The target is a cystatin domain-containing protein from Lupinus luteus: MAASFSVFVPIDHTDPSVREFATFAVAKHNRDSRQNLKFESVVKAEMKEADFPIYRIGLTAKNGDAVNNYETTNLETL

The starting binder is a nanobody, numbered sequentially along its chain rather than by an antibody scheme: QVQLQESGGGLVQAGGSLRLSCAASGGTSSLLGMGWFRQAPGKEREFVAASFIITGRTYYADSVRGRFTISRDNAKNTVYLEMNSLKPEDTAVYYCAAYVVTLTTTPGPELEVFWGQGTQVTVSS

Computed backbone of the complex, before any changes:
């Protein structure tokens, strides 16, 4: 079976919908792991067309004084 | 871990209607959305419809647009597929799918999807 040529392409990471997806992912993480990460910023966003848009978002969040990089994949459209 | 239970499949004559249901349990706090795929004998599994929680947006395959309607009951973590104007070509096993979000510090799977066991829909001429 031939491999899919669907690839992620960059999109405007300052789009408010992208930030909404990022904050949802941080909130879910905090709930599941009983942590209190503080969402800081979106640093990249990519989108892939499939049966529906798939987003890949790079973000930063604070854990106490430490700022760490995280990645999440989201199925929501803009 | 999310578990899915489909119901509502059956035999129906062309032009008829059916309503499928899929209830999600376990690990539901991570749900992004739910949807339906189908697989006819000798064919690959294909997308039918999806409904996403945050935006409330819905998506349909072109072959079902205008005939099928997906809806959600967020309180019950249940997705429904109302299938109208059914055609013999709609005959397939219909699978519920649940999409979940993850947050990682390393590249992870592109997408996490959980599948139900499937429910048969047969549309006779």
């Amino acid at each position: 079976m031939a491999a899919s040529f669907s690839v992620f392409v960059p999109i405007d990471h300052t789009d408010p919908s992208v930030r909404e997806f990022a904050t949802f992912a941080v909130a879910k993480h905090n709930r599941d792991s009983r942590q209190n990460l503080k969402f800081e910023s979106v640093v990249k966003a990519e989108m892939k067309e499939a049966d529906f848009p798939i987003y890949r978002i790079g973000l930063t969040a604070k854990n106490g004084d430490a700022v760490n990089n995280y990645e999440t994949t989201n199925l929501e459209t803009l | 871990q999310v578990q899915l239970q489909e119901s509502g499949g059956g035999l129906v004559q062309a032009g008829g209607s059916l309503r499928l249901s899929c209830a999600a349990s376990g690990g539901t706090s991570s749900l992004l959305g739910m949807g339906w795929f189908r697989q006819a004998p000798g064919k690959e599994r294909e997308f039918v419809a999806a409904s996403f929680i945050i935006t409330g947006r819905t998506y349909y395959a072109d072959s079902v647009r205008g005939r099928f309607t997906i809806s959600r009951d967020n309180a019950k973590n249940t997705v429904y597929l109302e299938m109208n104007s059914l055609k013999p070509e709609d005959t397939a096993v219909y699978y519920c799918a649940a999409y979940v979000v993850t947050l990682t510090t390393t590249p992870g799977p592109e997408l996490e999807v959980f599948w139900g066991q499937g429910t048969q829909v047969t549309v006779s001429s």

The site spans a target helix bearing F21, F24, K28 and R31, a strand running through Y70 to N74, and loops carrying F52 and L75 to L78. The binder's CDR1 meets the helix, CDR2 lies mainly against the loops, and CDR3 reaches across all three parts. Every structure and outcome here comes from computation, and none from an experiment. Each design is made from the best one so far, the incumbent, and compared with it.

What happens when the starting binder takes R57I in CDR2 and E110K in CDR3?

Prediction: Computed binding goes down sharply. In the incumbent, binder R57 hydrogen-bonds to target T77, while binder E110 rests against target F8, forms a salt bridge with K48 and makes a backbone hydrogen bond with T73. The edited binder cannot be placed reliably, so its contacts are unknown. Lysine could repel target K48, and isoleucine has no side-chain hydrogen bond to offer, but the two effects cannot be separated.

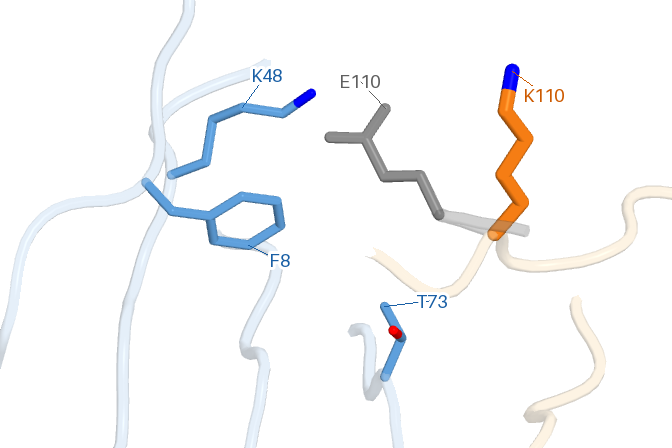
E110K is overlaid on the earlier pose near target F8, K48 and T73, with the old side chain gray, the new one orange and target residues blue. In every panel, a dashed line is a polar contact in that particular model; the text goes by what most predictions agree on, which may be fewer bonds.

How does the binder fare with S29Y in CDR1 and E110L?

Prediction: The modelled interaction gets weaker. Binder S29 starts with hydrogen bonds to target R31 and D32, and no trustworthy pose shows what tyrosine does instead. Leucine is neutral, so it would neither repel target K48 nor pair with it. Losing that salt bridge may matter, as may the extra bulk in CDR1.

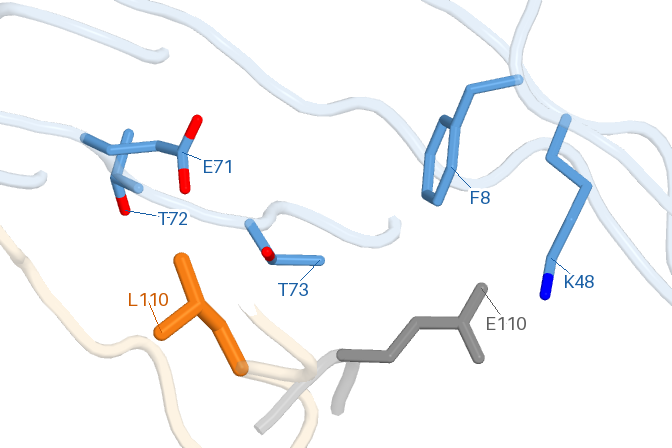
E110L is overlaid on the earlier pose beside target F8, K48, E71, T72 and T73.

What do two CDR3 prolines, T104P and E110P, do?

Prediction: Predicted affinity decreases. The backbone of binder T104 hydrogen-bonds to that of target E71, and binder E110 has its backbone bond with target T73. Proline lacks an amide hydrogen and restricts the chain's shape, so it could upset this fit along the strand, besides removing the charge at 110. The new arrangement is too uncertain to confirm this.

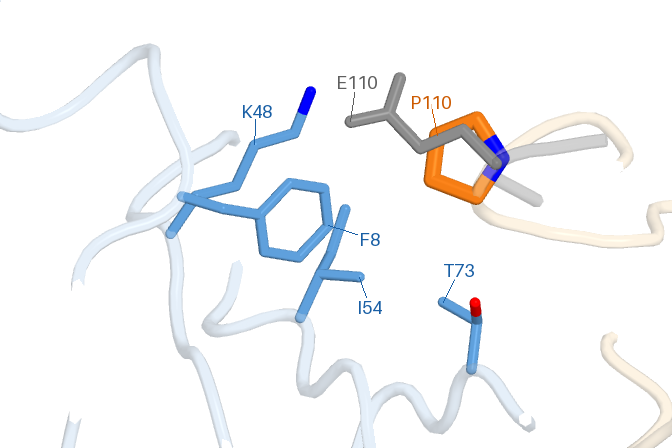
E110P is shown with target F8, K48, I54 and T73.

Does L32I in CDR1 make a difference?

Prediction: Computed binding stays about level, and the edit is not kept. Binder L32 touches target F24 and N74, whereas isoleucine touches F24 and L75. A hydrophobic side chain of the same size appears to serve about equally well.

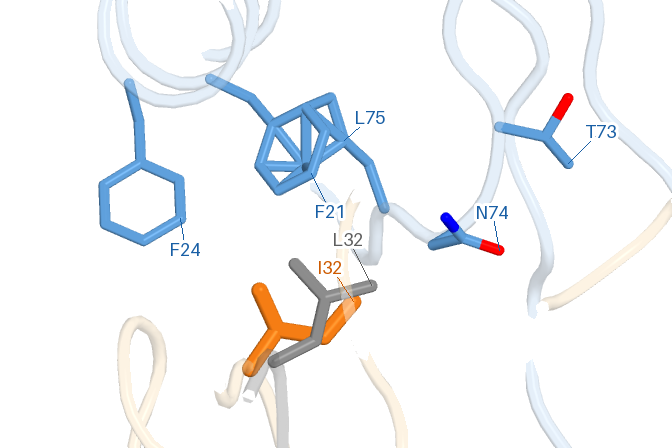
L32I appears among target F21, F24, T73, N74 and L75.

What follows from T55L and R57L in CDR2?

Prediction: The pair is computed to be unfavorable. Binder T55 and R57 lie against target E76 and T77 respectively, each making a hydrogen bond. Leucine side chains cannot make those bonds, which is a plausible cause, although the edited complex has no dependable structure.

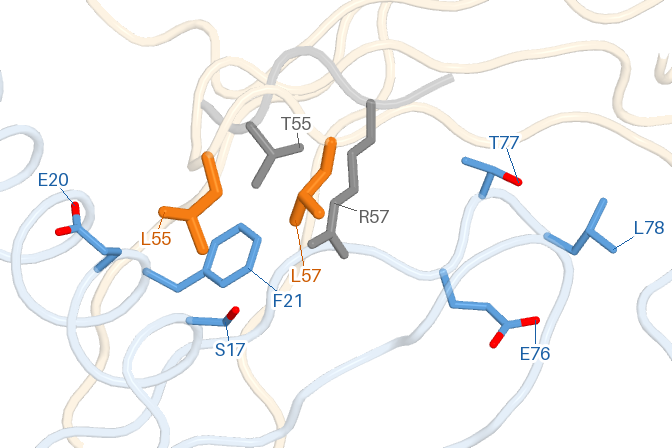
T55L and R57L are drawn with target S17, E20, F21, E76, T77 and L78.

And if the same positions take T55G and R57M?

Prediction: Computed binding goes down. Glycine removes the hydroxyl facing target E76, and methionine offers target T77 a long chain without arginine's donor groups. The new contacts are unresolved, but both designs at these positions suggest that polar groups help in at least one of them.

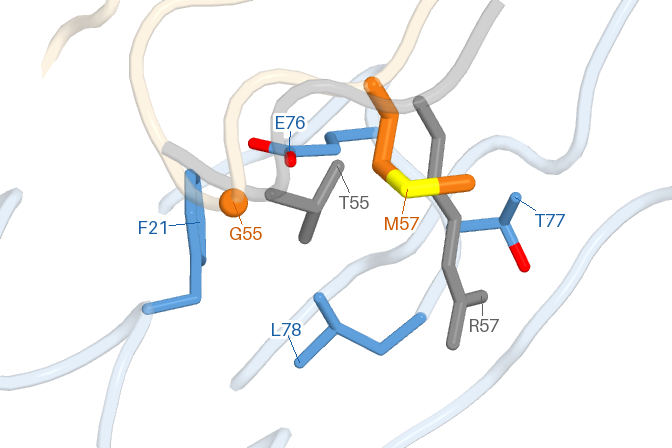
T55G and R57M are seen with target F21, E76, T77 and L78.

What is the effect of S30K in CDR1 with P107Y in CDR3?

Prediction: The modelled interaction weakens. In the incumbent, binder S30 sits against target K28, and binder P107 only grazes target E71. Lysine might bring like charges together, while replacing proline might alter the shape of CDR3. Without a reliable new pose, neither edit can be singled out.

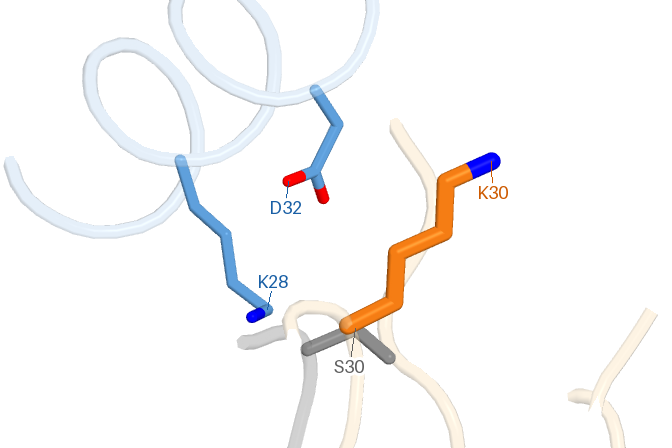
S30K is shown beside target K28 and D32.

Where do F52L in CDR2 and Y99E in CDR3 lead?

Prediction: There is a large decrease in predicted affinity. Both original binder rings contact target F52 and L75, and binder F52 also reaches target E76. The edited binder's placement is uncertain. Putting glutamate against a hydrophobic patch would probably be costly, though the loss of the ring at binder position 52 is not tested separately.

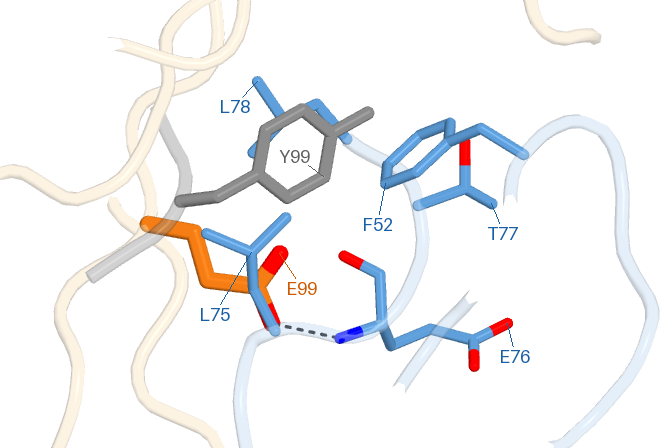
Y99E appears with target F52, L75, E76, T77 and L78.

What does L103N in CDR3 do on its own?

Prediction: This edit is computed to be unfavorable. Binder L103 nestles among target V26, H29, L59 and Y70, where helix meets sheet. No convincing pose emerges for asparagine, but a smaller, polar side chain presumably suits this largely hydrophobic pocket poorly. Here the loss can be assigned to a single edit.

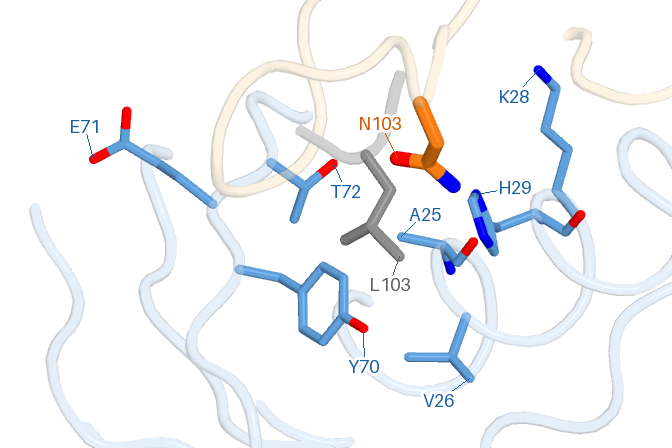
L103N is overlaid on the earlier pose with target A25, V26, K28, H29, Y70, E71 and T72.

How does CDR1 respond to L31Y and L32V?

Prediction: Predicted affinity is essentially unchanged, so the starting binder remains the incumbent. Binder L31 only brushes target F24, and tyrosine finds no lasting partner. Valine at 32 keeps target F24 and trades N74 for L75, as isoleucine does. Elsewhere, binder S29 loses its backbone bond with target R31 and binder V101 loses touch with target A25, at no evident net cost.

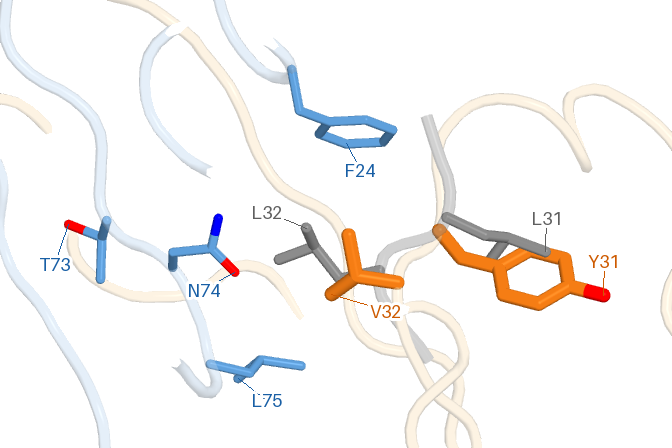
L31Y and L32V are drawn with target F24, T73, N74 and L75.

What about the neighbouring pair, S29I and S30D?

Prediction: The modelled interaction is about as strong as before, and neither edit is retained. At binder position 29, hydrogen bonds with target R31 and D32 give way to packing against R31. Binder D30 still touches target K28 and gains a salt bridge with R31, but it also sits near the negative charge of target D32. Gains and losses may cancel.

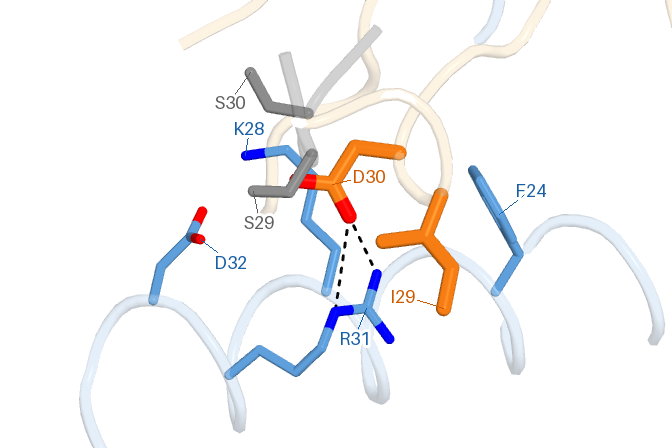
S29I and S30D are shown with target F24, K28, R31 and D32.

What comes of I54R in CDR2?

Prediction: Computed binding goes up, and this design becomes the incumbent. Binder I54 contacts target F24 and E76, with a backbone hydrogen bond to the latter, while arginine keeps only the packing against E76. Binder L32 shifts from target F24 and N74 to F21, and binder S29 loses its backbone bond with target R31. A positive charge may suit the acidic target E76, but no salt bridge appears, and the contacts do not clearly explain the gain.

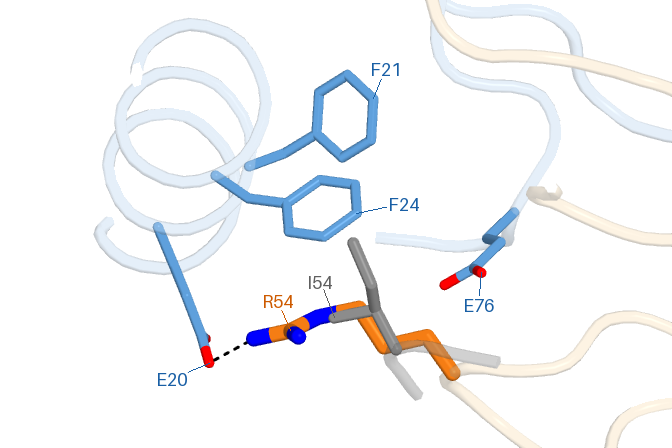
I54R is seen with target E20, F21, F24 and E76.

With R54 in place, what do S30G in CDR1 and P109A in CDR3 bring?

Prediction: Predicted affinity increases greatly, and both edits are carried forward. Binder S30 leans on target K28 and hydrogen-bonds to D32, whereas glycine only skims F24 and K28. Binder P109 has no consistent contact, but alanine makes backbone hydrogen bonds with target R56 and E71. Nearby, binder T104 gains packing and G108 a backbone bond with target E71, and binder L111 reaches target F52. Removing proline may let CDR3 settle against the sheet, although the glycine could also contribute.

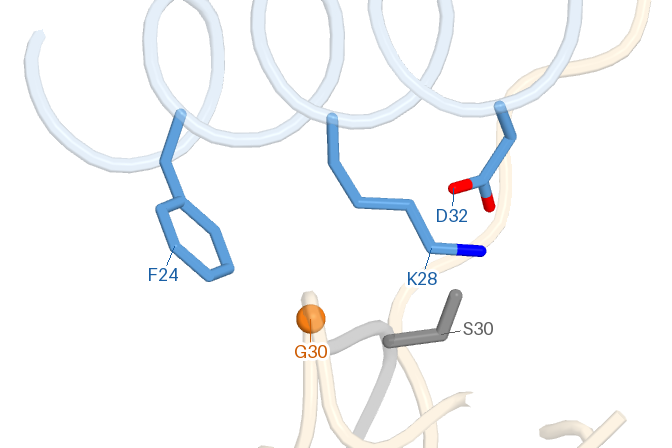
S30G appears beside target F24, K28 and D32.

How do Y99F and A109S in CDR3 compare with this incumbent?

Prediction: Computed binding holds roughly steady, and the incumbent stays. Phenylalanine keeps tyrosine's contacts with target F52 and L75, suggesting that the hydroxyl is dispensable. Serine preserves alanine's backbone bonds and adds hydrogen bonds with target E71 and T73. Binder T102 also gains bonds to target T73, and binder E110 a salt bridge with target R56, while binder R54 and T55 lose contacts with target E76. Gains in one loop may be offset in another.

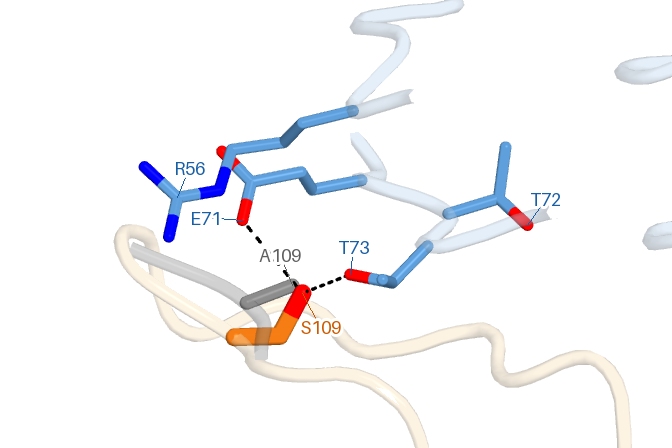
A109S is drawn with target R56, E71, T72 and T73.

What does S29D do in CDR1?

Prediction: The edit is computed to be about neutral and is left behind. Binder S29 now has only glancing contact with target K28, R31 and D32. Aspartate rests against K28 and forms a salt bridge with R31, but that attraction may do little more than repay the cost of displacing water from the charges.

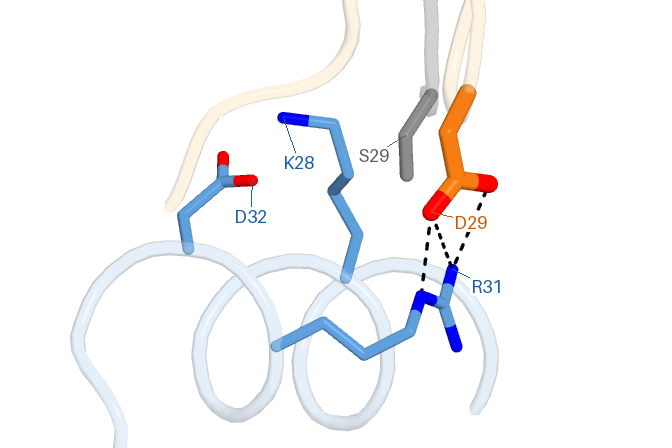
S29D is shown near target K28, R31 and D32.

What results from F52S in CDR2 together with T105P in CDR3?

Prediction: The modelled interaction gets stronger, and both edits are kept. Binder F52 lies against target F52 and L75, whereas serine touches and hydrogen-bonds to target E76. Proline at 105 retains threonine's contact with target Y70. Binder L111 gains target N74, while binder L32 loses target L75 and binder T55 loses a backbone bond with target E76. The new hydrogen bond may help, or proline may steady CDR3, and their shares are unknown. In this setting, a ring at binder position 52 is evidently not required.

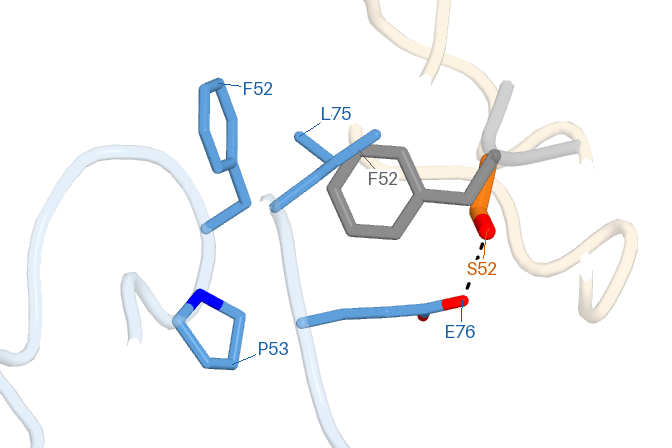
Binder edit F52S is seen with target F52, P53, L75 and E76.

The best design overall carries S30G, F52S, I54R, T105P and P109A, with a confidently modelled interface and far stronger predicted binding than the start: QVQLQESGGGLVQAGGSLRLSCAASGGTSGLLGMGWFRQAPGKEREFVAASSIRTGRTYYADSVRGRFTISRDNAKNTVYLEMNSLKPEDTAVYYCAAYVVTLTPTPGAELEVFWGQGTQVTVSS

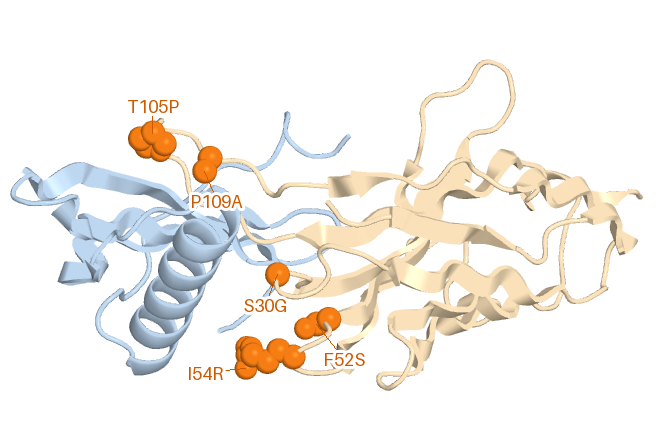
The whole final complex is shown with the target pale blue, the binder pale orange and the side chains that differ from the start as orange spheres.

What, then, does this target want from a binder? The predictions favor a CDR3 that follows the target strand from E71 to T73 through backbone hydrogen bonds, made by binder T102, T104, G108, A109 and E110. They favor hydrophobic leucine at 103 in the pocket between helix and sheet. On the evidence of paired edits, they also favor an aromatic ring at 99 against target F52 and L75, an acid at 110 opposite target K48, and a small residue other than proline at 109. Binder F47, A50, Y59, V101 and L111 add packing in the model but are untested.

In CDR2, the predictions favor polar and basic side chains around target E76 to L78. In the best design, binder S52, T55 and Y59 hydrogen-bond to target E76, binder R57 forms a salt bridge with it, and binder R54 bonds to the backbone of target T77 and L78. CDR1 looks more permissive: leucine, isoleucine or valine serves at 32, glycine is accepted at 30, and designs with an added salt bridge to target R31 show no net predicted gain.

The predictions argue against asparagine at binder position 103. Less directly, they discourage an acid at 99, lysine at 30, removing the acid at 110, and stripping the polar groups from 55 and 57 together. Proline has to be judged by position: one favored design adds it at 105, another removes it from 109, and placing it at both 104 and 110 is computed to be unfavorable.